Biochemist: The target is photosystem reaction center subunit H from Halobellus, possibly just one domain: MGSILAAALTDYEVMTTEGTQLGTVENITMNPKTGDLHALRLGSHDGGSGGYHEIDDGQLIVPADRIEAKEDYLLVRPPK

The starting binder is a nanobody: QVQLVESGGALVQPGGSLRLSCAASGFTLSNYYVRWYRQAPGKEREWVAGILTRSGYTSYEDSVEGRFTISRDDARNTVYLQMNSLKPEDTAVYYCAAQEISRHFDGKVYWGQGTQVTVSS

Modelled complex:
């Protein structure tokens, strides 16, 4: 896969490999030294968290190493 | 009428192999996330494997990785689960489920009725 704009990830729906709908990408974080994608910040959702922890403002944080596939949505593994 | 039908479940000896099929009718599986689950007696249903039918991307639960292979046959509108090196702990009813890939999840998941796999000597 080549490069994509980081802003293009916003508004993607995120689902776990097991079928839990986690929510929508609101923002991302990146490693400032390497430029690597660090994590997705997902908007608050009334559904399940898929085992991911909510932070103080209600977002879920999904580390980039859990991303398995990108199509019209993002497929992630549940947390370790 | 929209339907998923699993088939291929059987009694098999440990170390044996089976291929399960999940055939769709009334719709085309061309843009779906198709998953296999299994449920053993007295246990909760667990995810086994999944395939994104558009790209062909596959993923597996750790305990079956290397033994099971999920695949698709677009011409037959069918997803397969090839299960090798079967163990008694693989005994369960196996279910397939399909959910359309879209930017707006509608929550609709089609389920089959299940097929029994029994691994016993």
């Amino acid at each position: 896969m080549g490069s994509i704009l980081a802003a293009a990830l916003t508004d993607y729906e995120v689902m776990t490999t097991e079928g839990t709908q986690l929510g929508t990408v609101e923002n991302i974080t990146m490693n400032p030294k390497t430029g690597d994608l660090h994590a997705l910040r997902l908007g608050s959702h009334d559904g399940g968290s898929g085992g991911y922890h909510e932070i103080d403002d209600g977002q879920l944080i999904v580390p980039a190493d859990r991303i398995e596939a990108k199509e019209d949505y993002l497929l992630v593994r549940p947390p370790k | 009428q929209v339907q998923l039908v699993e088939s291929g479940g059987a009694l098999v000896q440990p170390g044996g192999s089976l291929r399960l099929s999940c055939a769709a009718s009334g719709f085309t599986l061309s843009n779906y996330y198709v998953r296999w689950y299994r449920q053993a007696p007295g246990k909760e249903r667990e995810w086994v494997a999944g395939i994104l039918t558009r790209s062909g991307y596959t993923s597996y639960e750790d305990s079956v990785e290397g033994r099971f292979t999920i695949s698709r046959d677009d011409a037959r509108n069918t997803v397969y689960l090839q299960m090798n090196s079967l163990k008694p702990e693989d005994t369960a009813v196996y279910y397939c489920a399909a959910q359309e890939i879209s930017r707006h999840f509608d929550g609709k998941v089609y389920w089959g009725q299940g097929t029994q796999v029994t691994v016993s000597s």

Where do they meet?

Structural biologist: On target strands and loops that present M15, Y73 and L75 alongside acidic E13, E68, E71 and D72. The binder uses all three CDR loops and some framework. Numbering is sequential along each chain, not an antibody scheme. Every structure and binding effect here is computed rather than measured.

Biochemist: What happens with binder mutations L52->D and S102->R?

Structural biologist: L52, in CDR2, rests against target E71 and L75; S102, in CDR3, grazes target D72 and Y73. Predicted affinity is about unchanged, so neither is kept. D52 hydrogen-bonds to target Y73, but repulsion from E71 may offset that. R102 finds no lasting partner.

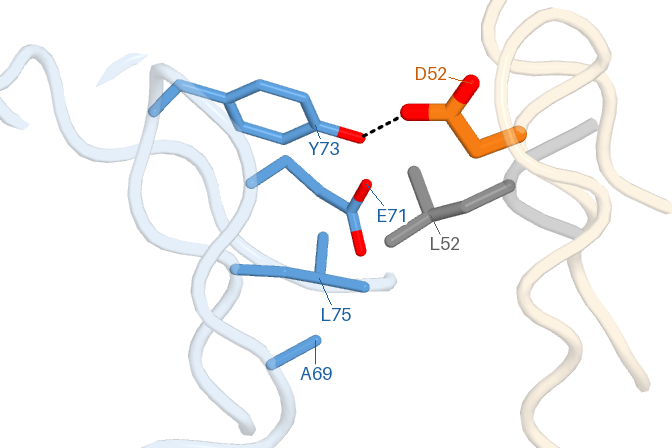
L52->D, with the old side chain gray, the new one orange, and target A69, E71, Y73 and L75 blue. Here and below, any dashes link polar atoms that lie close in one sampled model; the text follows the consensus of the predictions, so the two can differ.

Biochemist: And L52->Q with R54->L?

Structural biologist: This replaces the same leucine and a CDR2 arginine salt-bridged to target E71 and D72. The design ranks far lower, with no reliable placement on the target. Losing positive charge beside an acidic loop may contribute.

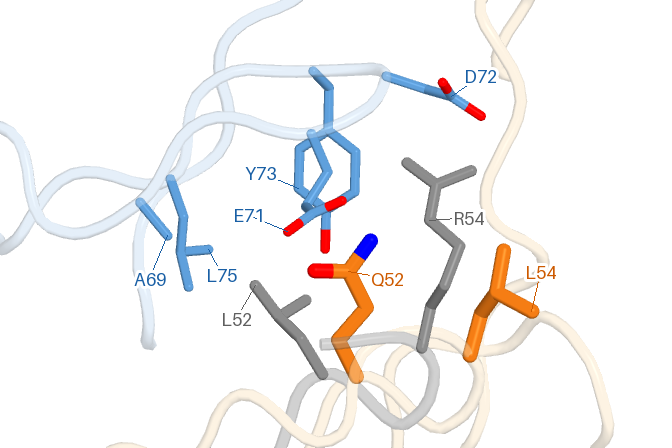
L52->Q and R54->L near target E71, D72, Y73 and L75.

Biochemist: What about S102->G and G107->D in CDR3?

Structural biologist: Both start at the fringe, S102 near target D72 and Y73, G107 near target Q21. Predicted affinity rises, making this the current lead. Neither new residue makes much contact, but binder H104 and F105 gain hydrogen bonds to target E13, suggesting that the loop settles differently.

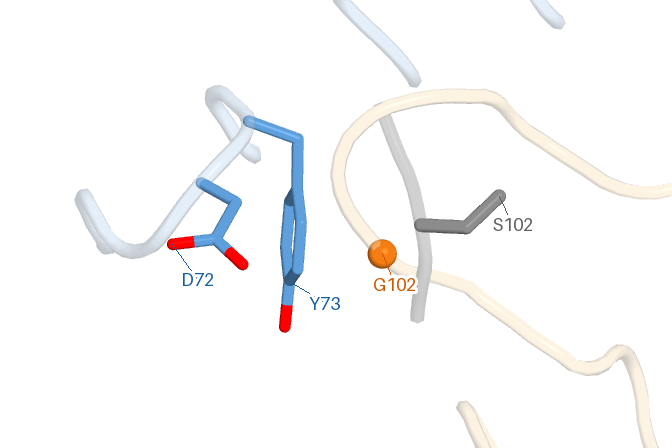
S102->G beside target D72 and Y73.

Biochemist: On that lead, Y33->S and Y57->L?

Structural biologist: Y33, in CDR1, lies against target M15, T17 and L75 and hydrogen-bonds to T17's backbone. Y57, in CDR2, contacts target E68, A69 and L75, hydrogen-bonding to E68. The result is a far poorer predicted binder, with no dependable docking. Neither replacement offers tyrosine's ring or reach, a plausible cause.

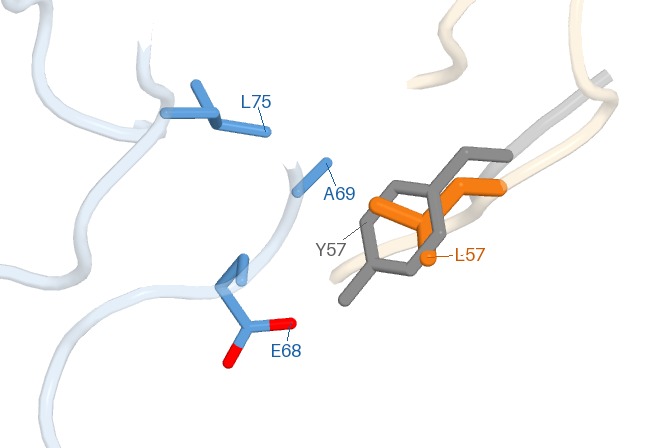
Y57->L beside target E68, A69 and L75.

Biochemist: How about Y33->T with Q99->F?

Structural biologist: Y33 holds those same contacts, while Q99, in CDR3, brushes target M15 and Q21. Predicted affinity falls sharply. The binding geometry becomes uncertain, so blaming the missing tyrosine is only an inference.

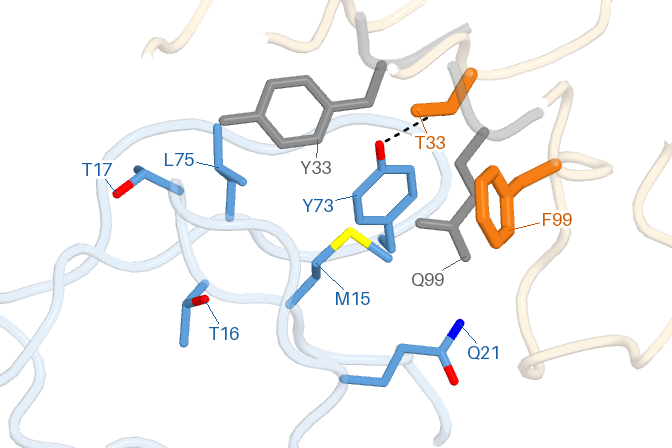
Y33->T and Q99->F near target M15, T17, Q21 and L75.

Biochemist: What does H104->R do alone?

Structural biologist: H104, in CDR3, leans on target E13 and hydrogen-bonds to it. The modelled interaction gets weaker, although R104 forms a salt bridge with E13. Perhaps that pairing doesn't repay the cost of desolvating and ordering a long side chain.

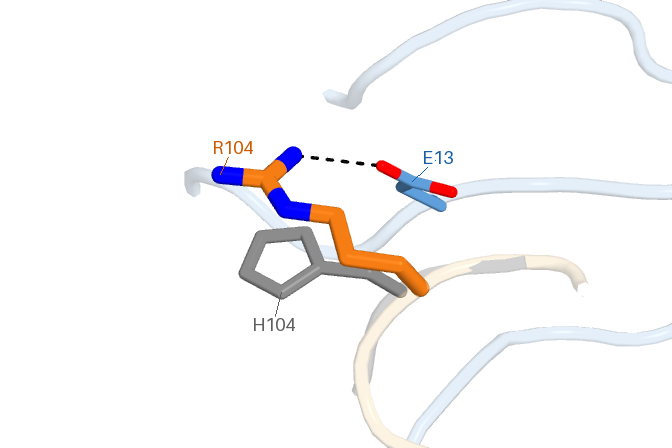
H104->R beside target E13.

Biochemist: And R35->T with L52->G?

Structural biologist: R35, in CDR1, meets target G19, and L52 now sits against target Y73 and L75. The pair is predicted to destabilize the complex greatly, and no trustworthy arrangement emerges. Shortening both side chains probably removes useful packing.

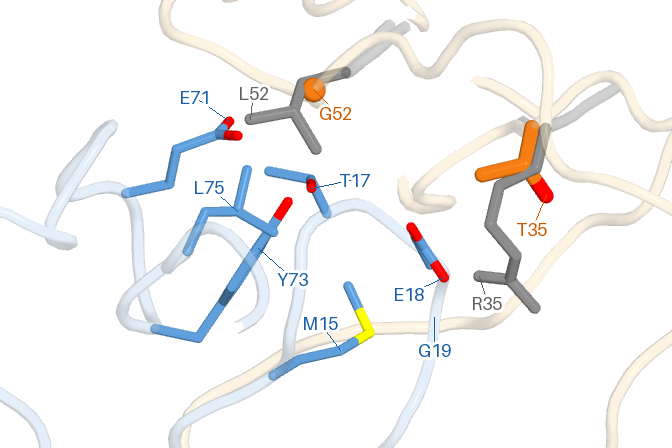
R35->T and L52->G near target G19, Y73 and L75.

Biochemist: What comes of S55->N and R103->K?

Structural biologist: S55, in CDR2, hydrogen-bonds to target E71; R103, in CDR3, skims target E13 and D72. This design ranks much lower. K103 gains contact with target D11 and Y12 and backbone bonds to E13 and D72, but N55 hardly reaches E71. Binder Y57 and H104 also lose hydrogen bonds, so the losses seem to outweigh the gains.

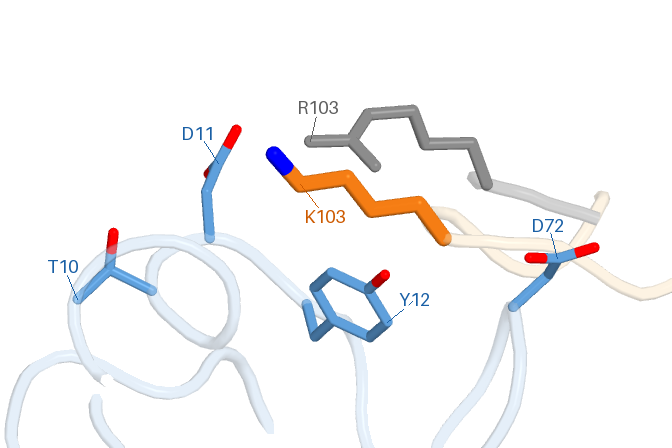
R103->K near target D11, Y12 and D72.

Biochemist: And D106->S?

Structural biologist: D106, in CDR3, only grazes target Q21. The mutant is a better predicted binder and becomes the current lead. S106 is just as peripheral, so contacts don't explain it; shedding negative charge near an acidic target might.

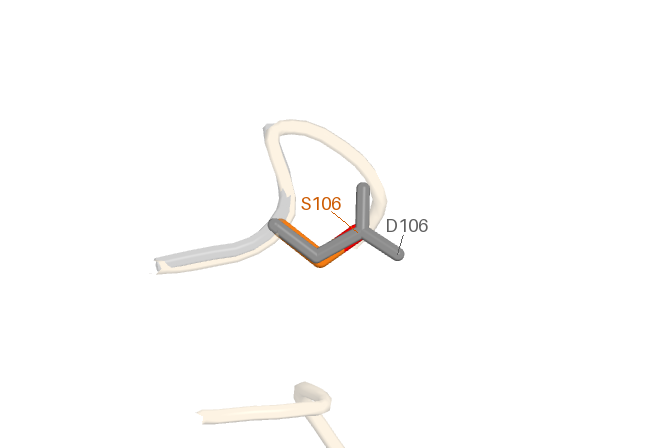
D106->S, with no target residue close enough to draw.

Biochemist: How does the round with Y57->H and I101->V go?

Structural biologist: Y57 hydrogen-bonds to target E68 and touches A69; I101, in CDR3, rests on target Y73. The modelled interaction gets stronger, and both mutations join the current lead. H57 and V101 preserve those contacts, while binder L52 and S59 gain packing against target E71 and E68, respectively. Smaller side chains may permit a closer fit.

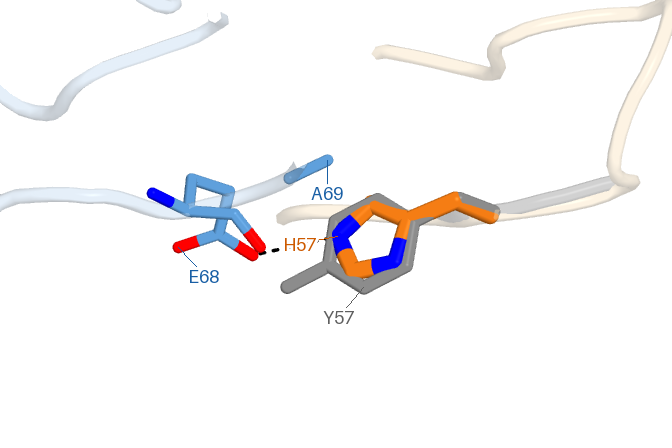
Y57->H beside target E68 and A69.

Biochemist: What about F105->I and D107->P?

Structural biologist: F105, in CDR3, nestles among target E13, V14, M15, Q21 and Y73; D107 has no consistent partner. The design ranks about level, so the lead stays. I105 keeps all but V14, suggesting that another hydrophobic side chain can serve. Binder S106 gains a backbone bond to target Q21, while binder D62 loses a salt bridge to target R77.

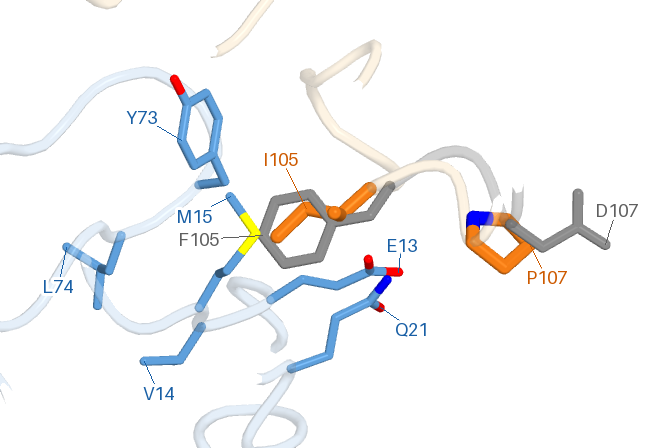
F105->I and D107->P near target E13, V14, M15, Q21 and Y73.

Biochemist: And Y33->L with F105->Y?

Structural biologist: Both original rings touch target M15, within the patches already described. Predicted affinity falls steeply. L33 makes only glancing contact, and Y105 keeps just target Q21. Leucine cannot reproduce tyrosine's hydrogen bond, and the added hydroxyl at 105 may fit badly; either could be responsible.

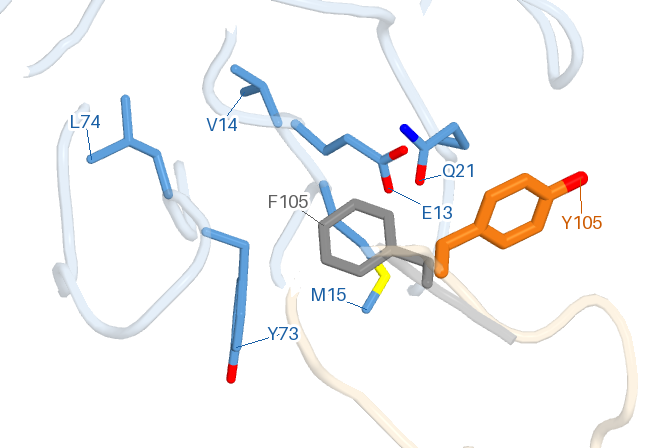
F105->Y near target E13, M15, Q21 and Y73.

Biochemist: What if H104->R comes with D107->P?

Structural biologist: H104 hydrogen-bonds to target E13, and D107 remains unengaged. Predicted affinity holds roughly steady, and neither is carried forward. R104 lies against E13, while P107 makes no stable contact. Proline or the changed lead might offset arginine's earlier cost, but the contacts don't show how.

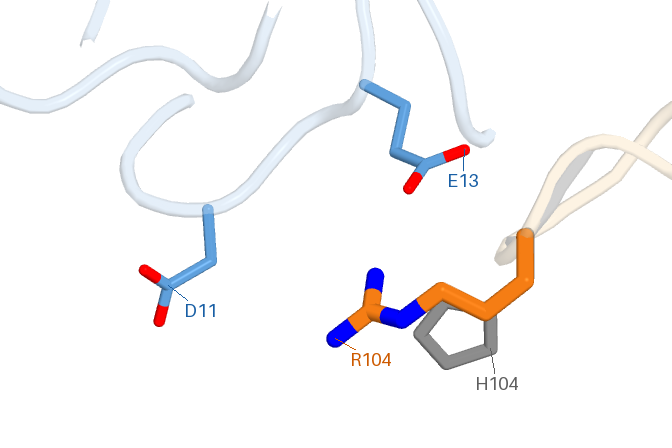
H104->R near target D11 and E13.

Biochemist: And V101->F alone?

Structural biologist: V101 sits against target Y73. The mutation is predicted to destabilize the complex severely. F101 still meets Y73, and binder H104 adds packing against target E13, so contacts don't explain the drop. The ring may be too bulky for the loop's preferred shape.

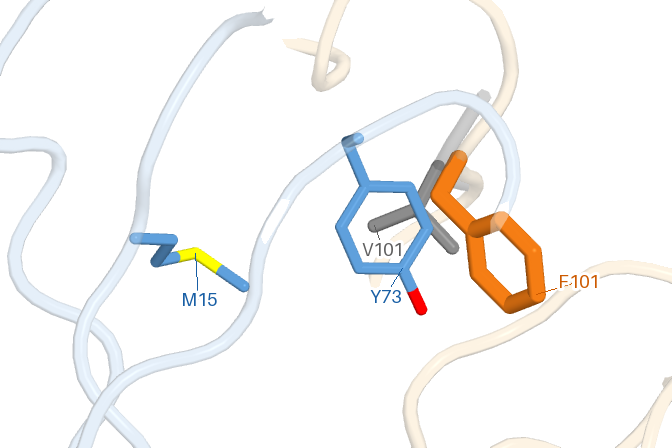
V101->F near target M15 and Y73.

Biochemist: How about S59->F with F105->H?

Structural biologist: S59, in CDR2, touches target E68, and F105 occupies its patch around target M15. The modelled interaction gets much weaker. F59 additionally reaches target T17 and L75, but binder H57 loses its hold on E68. H105 hydrogen-bonds to target E13 yet gives up V14, M15 and Q21. Crowding and lost hydrophobic contact could both matter.

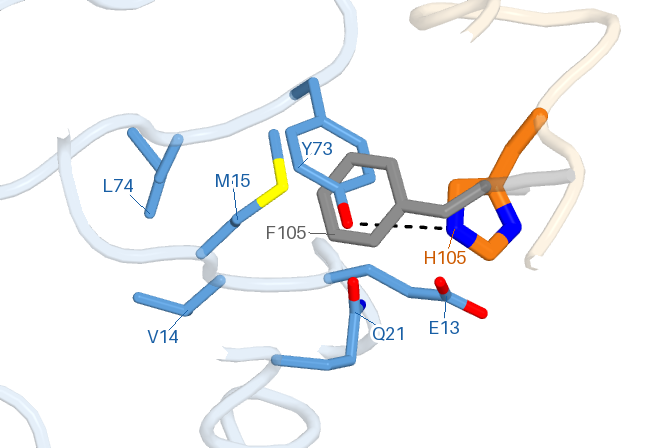
F105->H near target E13, V14, M15, Q21 and Y73.

Biochemist: And H57->W with F105->H?

Structural biologist: H57 hydrogen-bonds to target E68's side chain and backbone and touches A69; F105 sits as before. This is a much poorer predicted binder. W57 adds target T17 and L75 but loses the side-chain bond to E68, and H105 retains only target E13 and Y73. Histidine at 105 is a shared suspect, though never tested alone.

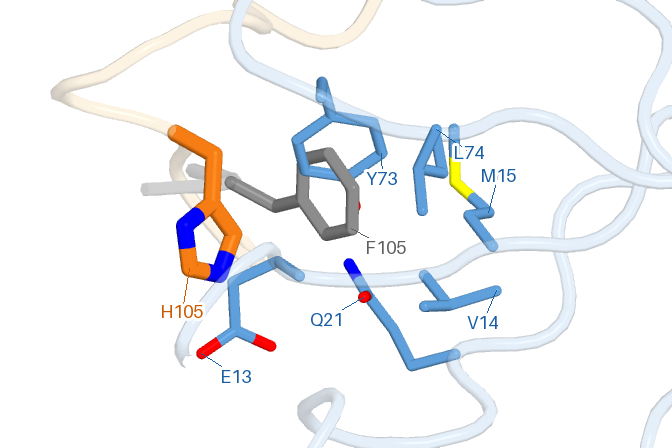
F105->H with target E13, V14, M15, Q21 and Y73.

Biochemist: Which design is best overall?

Structural biologist: The one carrying Y57->H, I101->V, S102->G, D106->S and G107->D. It ranks far higher than the start and has a confidently predicted interface: QVQLVESGGALVQPGGSLRLSCAASGFTLSNYYVRWYRQAPGKEREWVAGILTRSGHTSYEDSVEGRFTISRDDARNTVYLQMNSLKPEDTAVYYCAAQEVGRHFSDKVYWGQGTQVTVSS

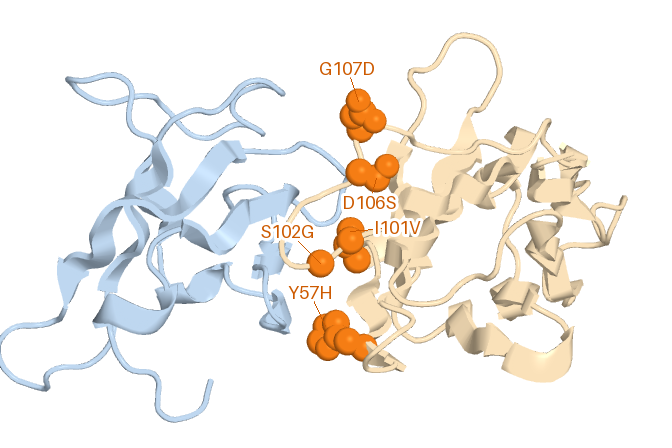
The final complex, with the target pale blue, the binder pale orange and side chains differing from the start as orange spheres.

Biochemist: So what does this target want from a binder?

Structural biologist: The predictions favor tyrosine at binder position 33 and a hydrophobic side chain at 105, phenylalanine or perhaps isoleucine, around target M15. Binder Y37 and W47, never varied, hydrogen-bond to the target backbone at E18 and T17.

In CDR2, they favor L52 against target Y73 and L75, positive R54 and hydrogen-bonding S55 facing target E71, and a hydrogen-bonding ring at 57 for target E68. In CDR3, they favor a compact aliphatic residue at 101, histidine at 104 and serine over aspartate at 106.

They argue against a bulky ring at 101. Less certainly, because those mutations come in pairs, they also disfavor removing the ring at 33, stripping down 35 and 52, or putting a polar ring at 105.